Engineer: The target is a Tudor domain-containing protein from Strongyloidea, possibly just one domain of it: MGKVLFEDDWCKITPDHLSIKCYYFPIGKRKKIDSTMIRGVYYVVQDLSDQWYKVKGWGMAITPCWWACDTLRCCHGSSNTYYNVVIDCGEATYKGFTVMNIGEFLRQLKLVAPHALYLNELPF

The starting design is a helical minibinder: SLEELFQEQRKLHKIAFKEMLKDFDDEDLDKLNDDVLELMAKNAVSDIVSEYKKDFEFTPEDKEDFRRRFARFFRDLVEEHRRNR

Modelled complex:
């Protein structure tokens, strides 16, 4: 069935789905996205000094984009590189979440959603 | 006007909130208690104030009015969803 191709604290990739953990905060329900419905994958480095990007810790932004919870940021220390990833899957809102190992994430996601547009920028 | 801003923001939040509810089953809906809805309303108001403070002066009374109205609006959306499922 669904072999796990990638998993970190914030997401999981199987052949059929991209699952975003802790998406509907504060209740913490995950969001499952059918891999075939992914239209665009947008990613940018999460930088403490990058003030021109508008991201939230959780919930709705004005774009509209819903941001999954990244509550562990202060517990991980500041030495790691984190990415903000935004998914367009044709729903009313963009889906935003955190990924640490962006290279492996993209490699695995392209195997299950090769049809999607991949850009190192936000769509907004 | 502040009222026009509220109505615009309510429309945006309705879109996201209703999309969330489509993913929720009965157990999930039970977790959307009053405390959670109040937190979501407070967060919505905080974001609006931060975004529009250059265009509007928000008194404490304005913020509380927005918060109360968002919390009620979210409760109404949950009740509507339960009736229609």
């Amino acid at each position: 069935m669904g072999k796990v191709l990638f998993e970190d604290d914030w997401c999981k990739i199987t052949p059929d789905h991209l699952s975003i953990k802790c998406y509907y905060f504060p209740i913490g329900k995950r969001k499952k996205i059918d891999s075939t419905m992914i239209r665009g994958v947008y990613y940018v480095v999460q930088d403490l000094s990058d003030q021109w990007y508008k991201v939230k810790g959780w919930g709705m932004a004005i774009t509209p984009c819903w941001w999954a919870c990244d509550t562990l940021r202060c517990c991980h220390g500041s030495s790691n590189t984190y990415y903000n990833v935004v998914i367009d899957c044709g729903e009313a809102t963009y889906k935003g979440f955190t990924v640490m190992n962006i290279g492996e994430f993209l490699r695995q996601l392209k195997l299950v959603a090769p049809h999607a547009l991949y850009l190192n920028e936000l769509p907004f | 006007s502040l009222e026009e801003l509220f109505q615009e923001q309510r429309k945006l939040h309705k879109i996201a909130f209703k999309e969330m509810l489509k993913d929720f089953d009965d157990e999930d809906l039970d977790k959307l208690n009053d405390d959670v809805l109040e937190l979501m309303a407070k967060n919505a108001v905080s974001d609006i104030v931060s975004e529009y403070k250059k265009d509007f002066e928000f008194t404490p009374e304005d913020k509380e009015d927005f918060r109360r109205r968002f919390a009620r609006f979210f409760r109404d959306l949950v009740e509507e969803h339960r009736r229609n499922r």

What is the site like?

Analyst: It is mostly loops. The target offers nonpolar surface from Tyr24 to Ile27 and around Trp58, Met60, Ile62 and Trp66, with Lys29, Lys31, Lys56 and Lys95 supplying positive charge. All structures and binding outcomes here are computed rather than measured. Each candidate is compared with the baseline, the best design so far.

Engineer: Binder Ala16 rests on target Met60 and Trp66, and Leu39 on target Pro26. What does Ala16→Lys/Leu39→Met do?

Analyst: It is predicted to weaken binding, and no reliable pose emerges. A charge against nonpolar residues may be unwelcome, though either substitution could be responsible.

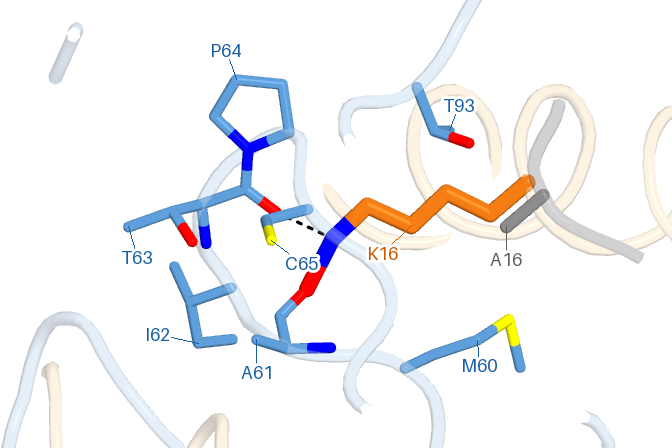
Ala16→Lys near target Met60 and Pro64, with the old side chain gray, the new one orange and target residues blue. The close-ups each come from a single predicted structure, whose polar contacts are dashed; some don't hold up in repeat predictions, and the text doesn't count them.

Engineer: Binder Glu19 hydrogen-bonds to target Thr93 and the Ala92 backbone and forms a salt bridge with Lys95, though it lies near the like-charged Glu91. What about Glu19→Tyr/Leu39→Tyr?

Analyst: That is expected to reduce affinity sharply. The placement is uncertain, but tyrosine cannot keep the salt bridge, and a ring at 39 might crowd target Pro26.

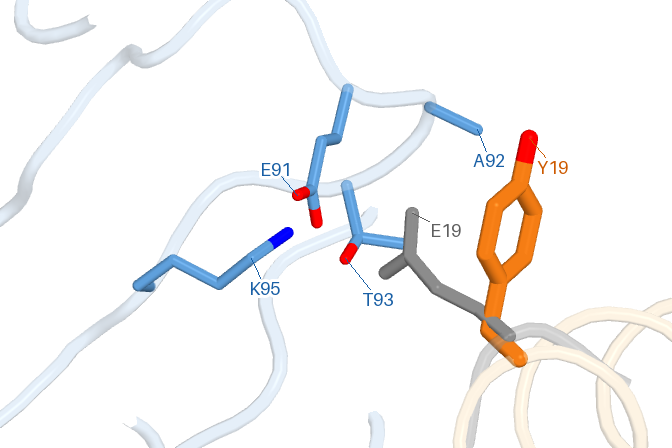
Glu19→Tyr beside target Ala92, Thr93 and Lys95.

Engineer: Binder Asp23 hydrogen-bonds to target Tyr24 and pairs with target Lys31. How does Asp23→Thr/Leu39→Val fare?

Analyst: Binding is predicted to weaken, with no dependable model of the complex. Losing the charge or shortening the side chain facing target Pro26 could each contribute.

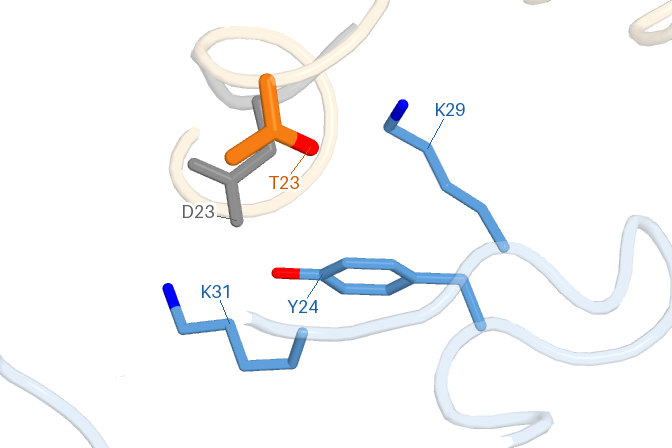
Asp23→Thr with target Tyr24, Lys29 and Lys31.

Engineer: Take Asp23→Arg/Lys31→Thr/Asp47→Tyr. The binder's Lys31 lies against target Ile27, and its aspartates pair with target Lys31 and Lys56.

Analyst: Together they are expected to reduce affinity greatly. The pose is unresolved, but both acids are gone and arginine probably brings positive charge toward a target lysine.

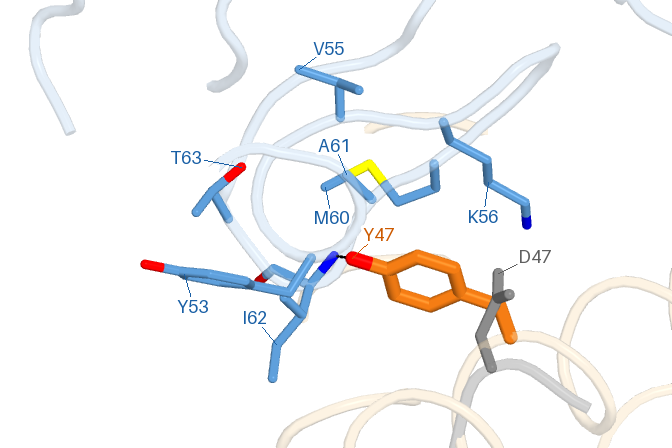
Asp47→Tyr near target Lys56, Ala61 and Ile62.

Engineer: And His13→Val/Met20→Arg/Phe24→Arg? In order, these binder residues touch target Met60; Tyr24 and Trp66; and Tyr24, Ile27 and Lys29.

Analyst: The set is predicted to weaken binding severely and yields no trustworthy pose. Arginines plausibly suit this nonpolar, lysine-edged patch poorly.

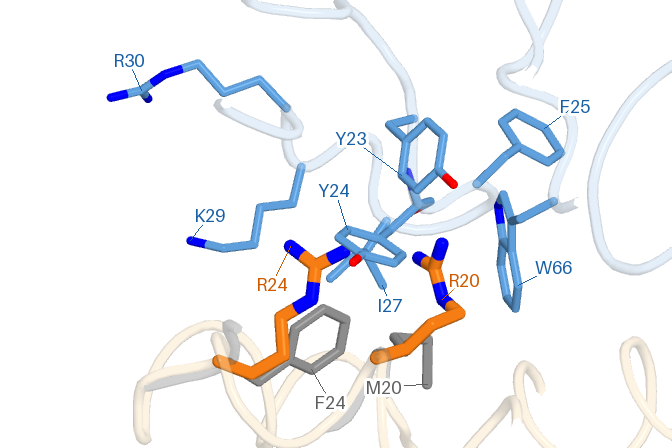
Met20→Arg/Phe24→Arg, overlaid on the baseline pose, near target Tyr24, Ile27 and Trp66.

Engineer: What if Phe24→Gly alone removes that binder ring from target Tyr24, Ile27 and Lys29?

Analyst: It is expected to reduce affinity. The binder cannot be placed with confidence, but glycine has nothing to pack with and may also loosen the binder's loop.

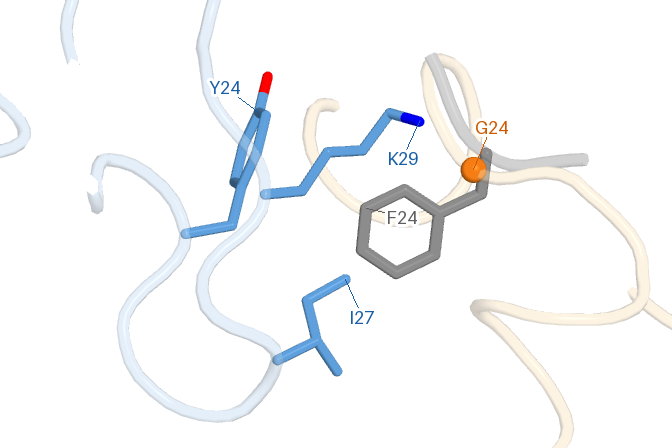
Phe24→Gly beside target Tyr24, Ile27 and Lys29.

Engineer: Glu19→Asn keeps a polar group where the binder meets target Ala92, Thr93 and Lys95. What happens?

Analyst: This is predicted to weaken binding, again without a firm pose. Asparagine is shorter and neutral, so glutamate's reach or charge seems to matter.

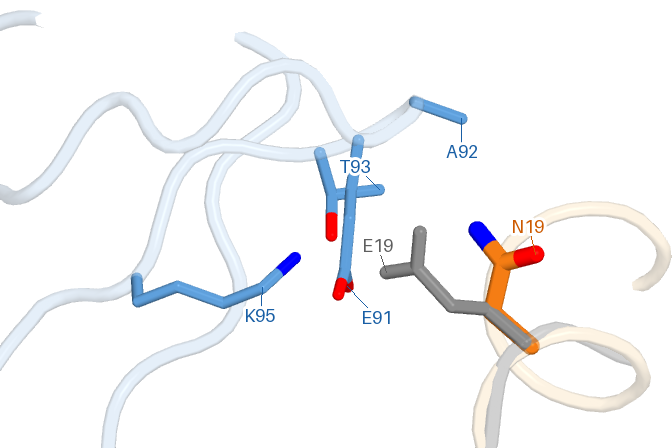
Glu19→Asn among target Glu91, Ala92, Thr93 and Lys95.

Engineer: Binder Ile15 only grazes target Ala92. What of Ile15→Leu/Glu19→Phe, which also changes the partner of target Lys95?

Analyst: Expect it to reduce affinity substantially. No convincing complex is predicted, but phenylalanine can supply neither glutamate's charge nor its side-chain hydrogen bonds.

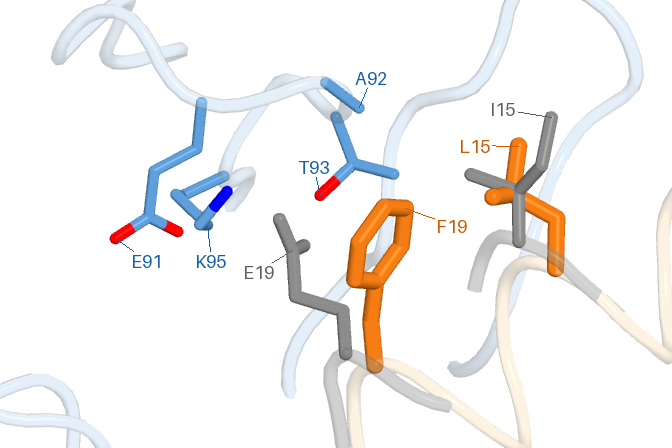
Ile15→Leu/Glu19→Phe near target Ala92, Thr93 and Lys95.

Engineer: Ala16→Gly takes away the binder methyl group that sits on target Met60 and Trp66. What follows?

Analyst: It is predicted to strengthen binding greatly, and it becomes the baseline. Gly16 only brushes target Met60, Trp66 and Thr93, but binder Gln9 now reaches target Ile62, and Leu12 reaches Ile62 and Pro64. The first helix probably settles differently, letting neighboring residues do the packing.

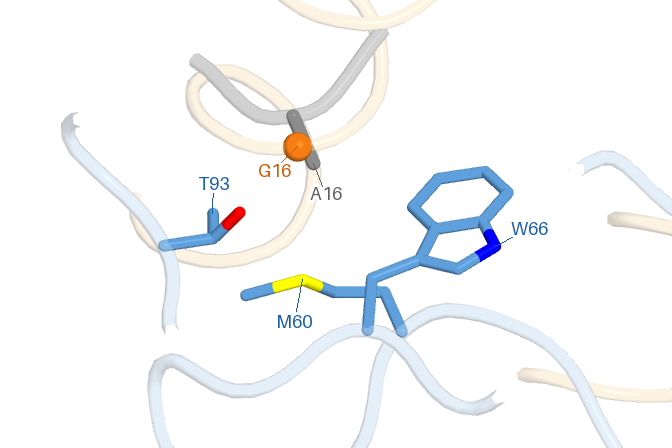
Ala16→Gly facing target Met60, Trp66 and Thr93.

Engineer: In this baseline, binder Asn43 lies on target Trp58 and hydrogen-bonds to its backbone, while Asp47 pairs with target Lys56. What about Asn43→Asp/Asp47→Thr?

Analyst: The pair is expected to enhance affinity and is carried forward. Asp43 takes over the salt bridge to target Lys56, and Thr47 hydrogen-bonds to that lysine. Binder residues 39, 40 and 43 shift from target Trp58 to Phe25. Moving the acid by a helical turn may improve the fit, though neither substitution is isolated.

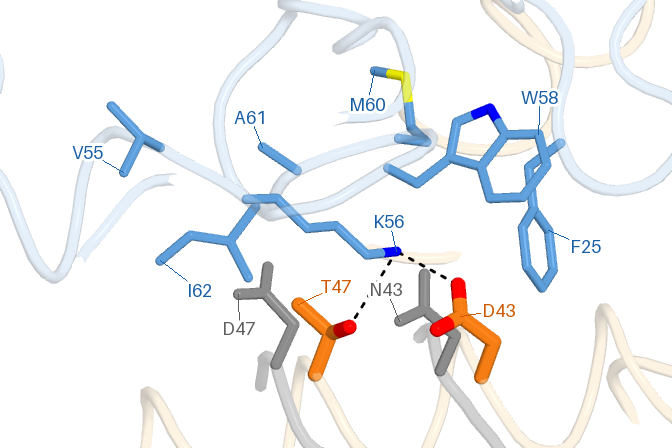
Asn43→Asp/Asp47→Thr with target Phe25, Lys56 and Trp58.

Engineer: Consider Glu19→Ile/Asp28→Asn/Leu39→Pro. The binder's acids pair with target Lys95 and Lys29, and Leu39 covers target Phe25 and Pro26.

Analyst: Binding is predicted to weaken drastically. Ile19 touches target Glu91 and Thr93 and Asn28 stays against Lys29, but both salt bridges vanish, along with the hydrogen bonds at 19. Pro39 hardly reaches target Phe25 and may distort its own helix.

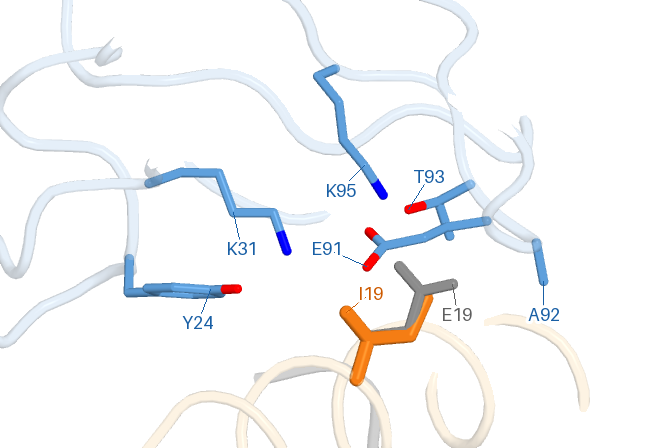
Glu19→Ile near target Glu91, Thr93 and Lys95.

Engineer: Binder Met40 also lies on target Phe25 and Pro26. How does Met40→Phe compare?

Analyst: It is expected to reduce affinity. The ring contacts target Pro26, Trp58 and Trp66, while binder Leu39 and Asp43 swing from Phe25 to Trp58, and Gln9 loses target Ile62. The bulkier ring apparently displaces a more favorable arrangement around Phe25.

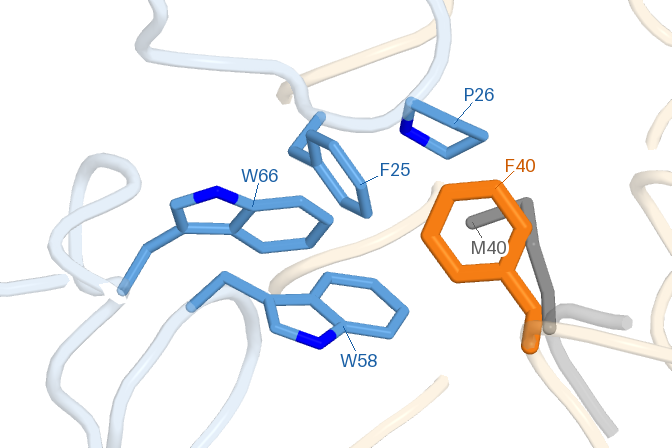
Met40→Phe among target Phe25, Pro26, Trp58 and Trp66.

Engineer: And Gly16→Met/Glu51→Ile? Binder Gly16 skims target Met60, Trp66 and Thr93, and Glu51 rests on target Tyr53 and Ile62.

Analyst: Predicted binding is essentially unchanged, so the baseline stays. Met16 packs against target Met60, Pro64, Trp66 and Thr93, and Ile51 keeps the same neighbors, but binder residues 9, 15 and 47 lose packing. Gains and losses may cancel, so position 16 evidently need not be tiny.

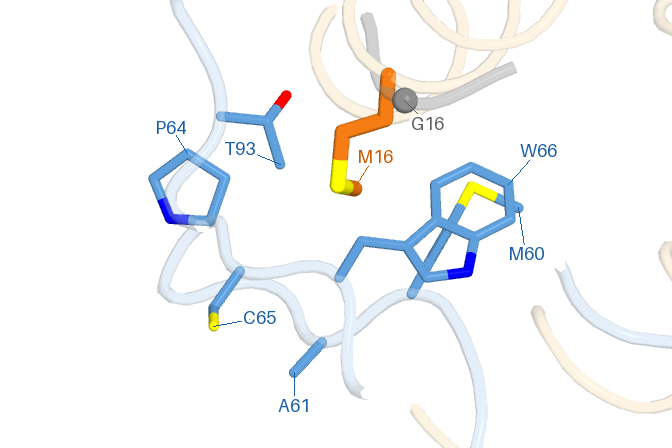
Gly16→Met near target Met60, Pro64 and Trp66.

Engineer: Binder Ile15 now sits on target Ala92, Phe24 on target Tyr24, Ile27 and Lys29, and Tyr52 on target Ile62. What does Ile15→Glu/Phe24→Gly/Tyr52→Thr do?

Analyst: It is expected to reduce affinity by a wide margin. Glu15 still meets target Ala92, but Gly24 scarcely touches Lys29 and Thr52 has no lasting contact. Losing both rings is the likely cost, consistent with the earlier result for Phe24→Gly alone.

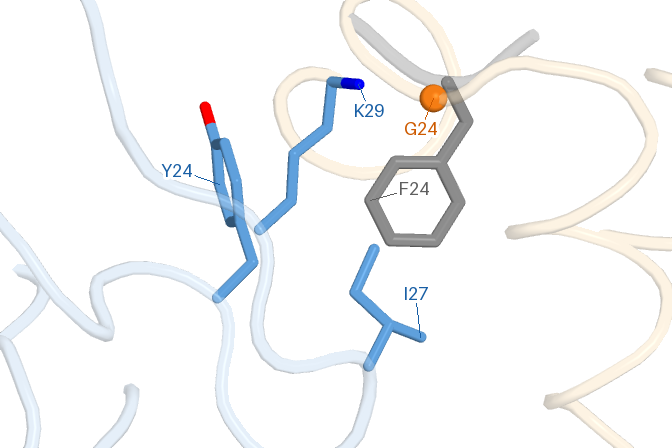
Phe24→Gly next to target Tyr24, Ile27 and Lys29.

Engineer: Binder Leu12 nestles against target Met60, Ile62, Thr63 and Pro64. What about Leu12→Glu/Ile15→Ser/Glu51→Ile, which also alters the residues facing target Ala92 and Tyr53?

Analyst: That is predicted to weaken binding markedly. Glu12 and Ser15 retain only glancing contacts, while Ile51 stays on target Tyr53 and Ile62. I suspect the charge replacing leucine in a largely nonpolar niche, but the combination leaves that unproven.

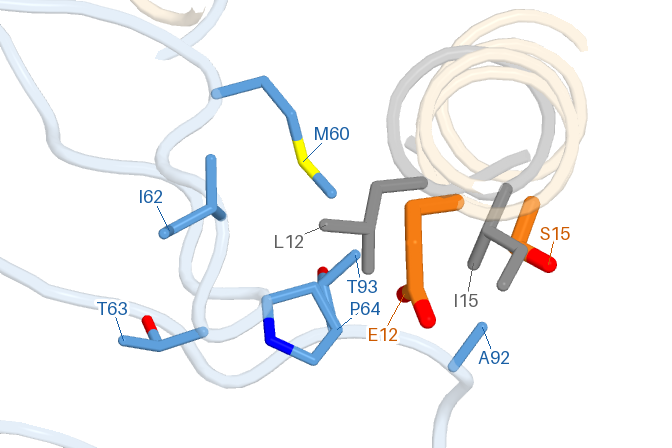
Leu12→Glu/Ile15→Ser near target Met60, Pro64 and Ala92.

Engineer: Take Glu4→Lys/Ile15→Thr/Glu51→Ser. Binder Glu4 has no stable contact, Ile15 touches target Ala92, and Glu51 touches target Tyr53 and Ile62.

Analyst: These are expected to enhance affinity, and all three enter the baseline. Lys4 remains unengaged, Thr15 keeps target Ala92, and Ser51 keeps only Ile62. The contacts do not explain the gain.

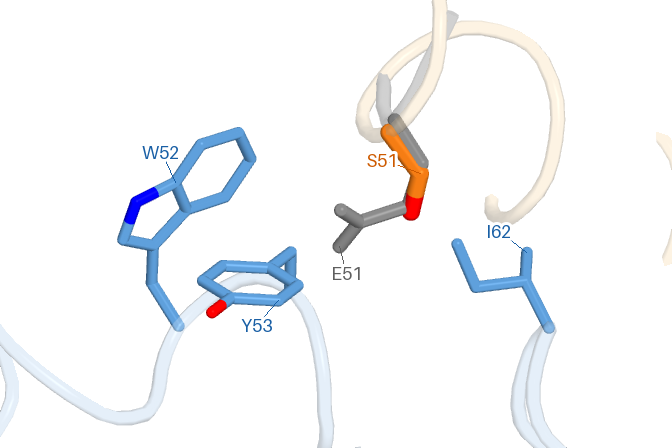
Glu51→Ser near target Trp52, Tyr53 and Ile62.

Engineer: Phe24→Tyr adds a hydroxyl to the binder ring lying on target Tyr24, Ile27 and Lys29. What is the effect?

Analyst: Affinity is expected to stay about the same, and Phe24 is retained. Tyrosine touches the same residues, suggesting that the ring does the work.

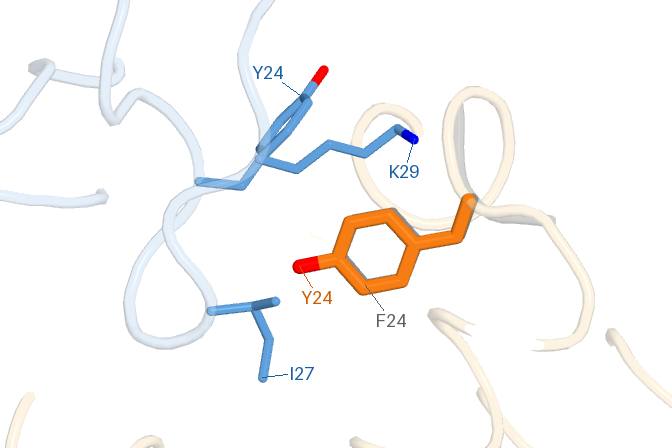
Phe24→Tyr against target Tyr24, Ile27 and Lys29.

Engineer: How about Thr15→Ile/Tyr52→Phe, where the binder contacts target Ala92 and Ile62?

Analyst: Predicted binding holds roughly level, so neither is adopted. Both contacts persist, which suggests that neither hydroxyl is essential.

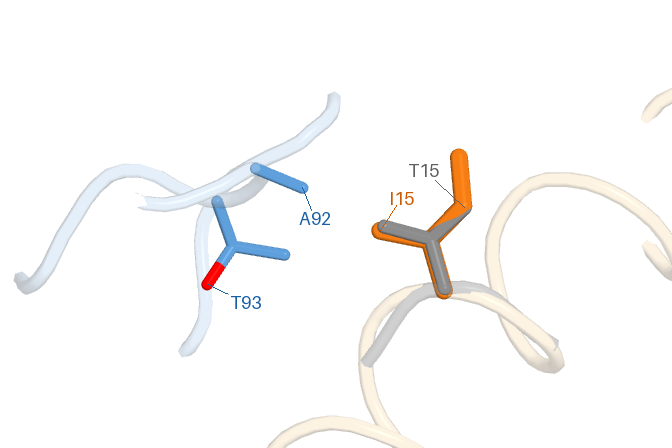
Thr15→Ile beside target Ala92 and Thr93.

Engineer: Which design comes out best overall?

Analyst: The one carrying Glu4→Lys/Ile15→Thr/Ala16→Gly/Asn43→Asp/Asp47→Thr/Glu51→Ser. It is predicted to strengthen binding greatly relative to the start, with a confidently modelled interface.

Its sequence is: SLEKLFQEQRKLHKTGFKEMLKDFDDEDLDKLNDDVLELMAKDAVSTIVSSYKKDFEFTPEDKEDFRRRFARFFRDLVEEHRRNR

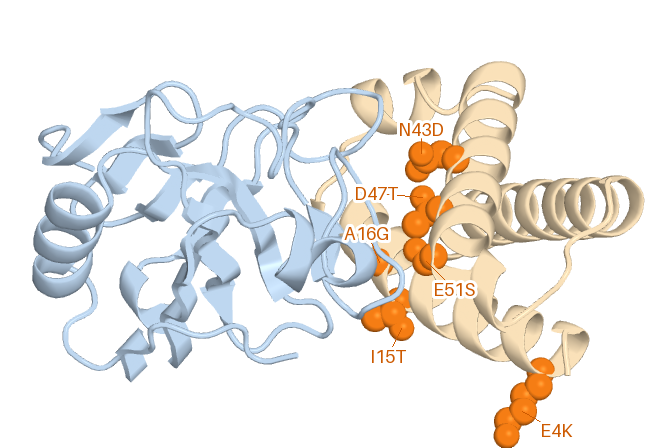
The whole final complex, with the target pale blue, the binder pale orange and side chains that differ from the start as orange spheres.

Engineer: So what does this target want from a binder?

Analyst: The predictions favor nonpolar packing bordered by acids that meet the target's lysines. On the binder, that means Leu12 against target Met60 through Pro64, Met20 on target Tyr24 and Trp66, a phenylalanine or tyrosine at 24, and Leu39 and Met40 over target Phe25 and Pro26. A ring at 52 appears to suit target Ile62. Glycine at 16 gives the clearest single gain, although methionine is tolerated there alongside Ile51.

Among the binder's acids, Glu19 has the most direct support, pairing with target Lys95 and hydrogen-bonding to Ala92 and Thr93. Asp23 and Asp28 meet target Lys31 and Lys29, while Asp43 and Thr47 share target Lys56, though these are only ever changed in combination.

The predictions disfavor replacing binder Glu19 with a neutral residue, removing the ring at 24, or putting phenylalanine at 40. Less directly, they argue against charges at 12, 16, 20 or 24, and against proline in the helix at 39.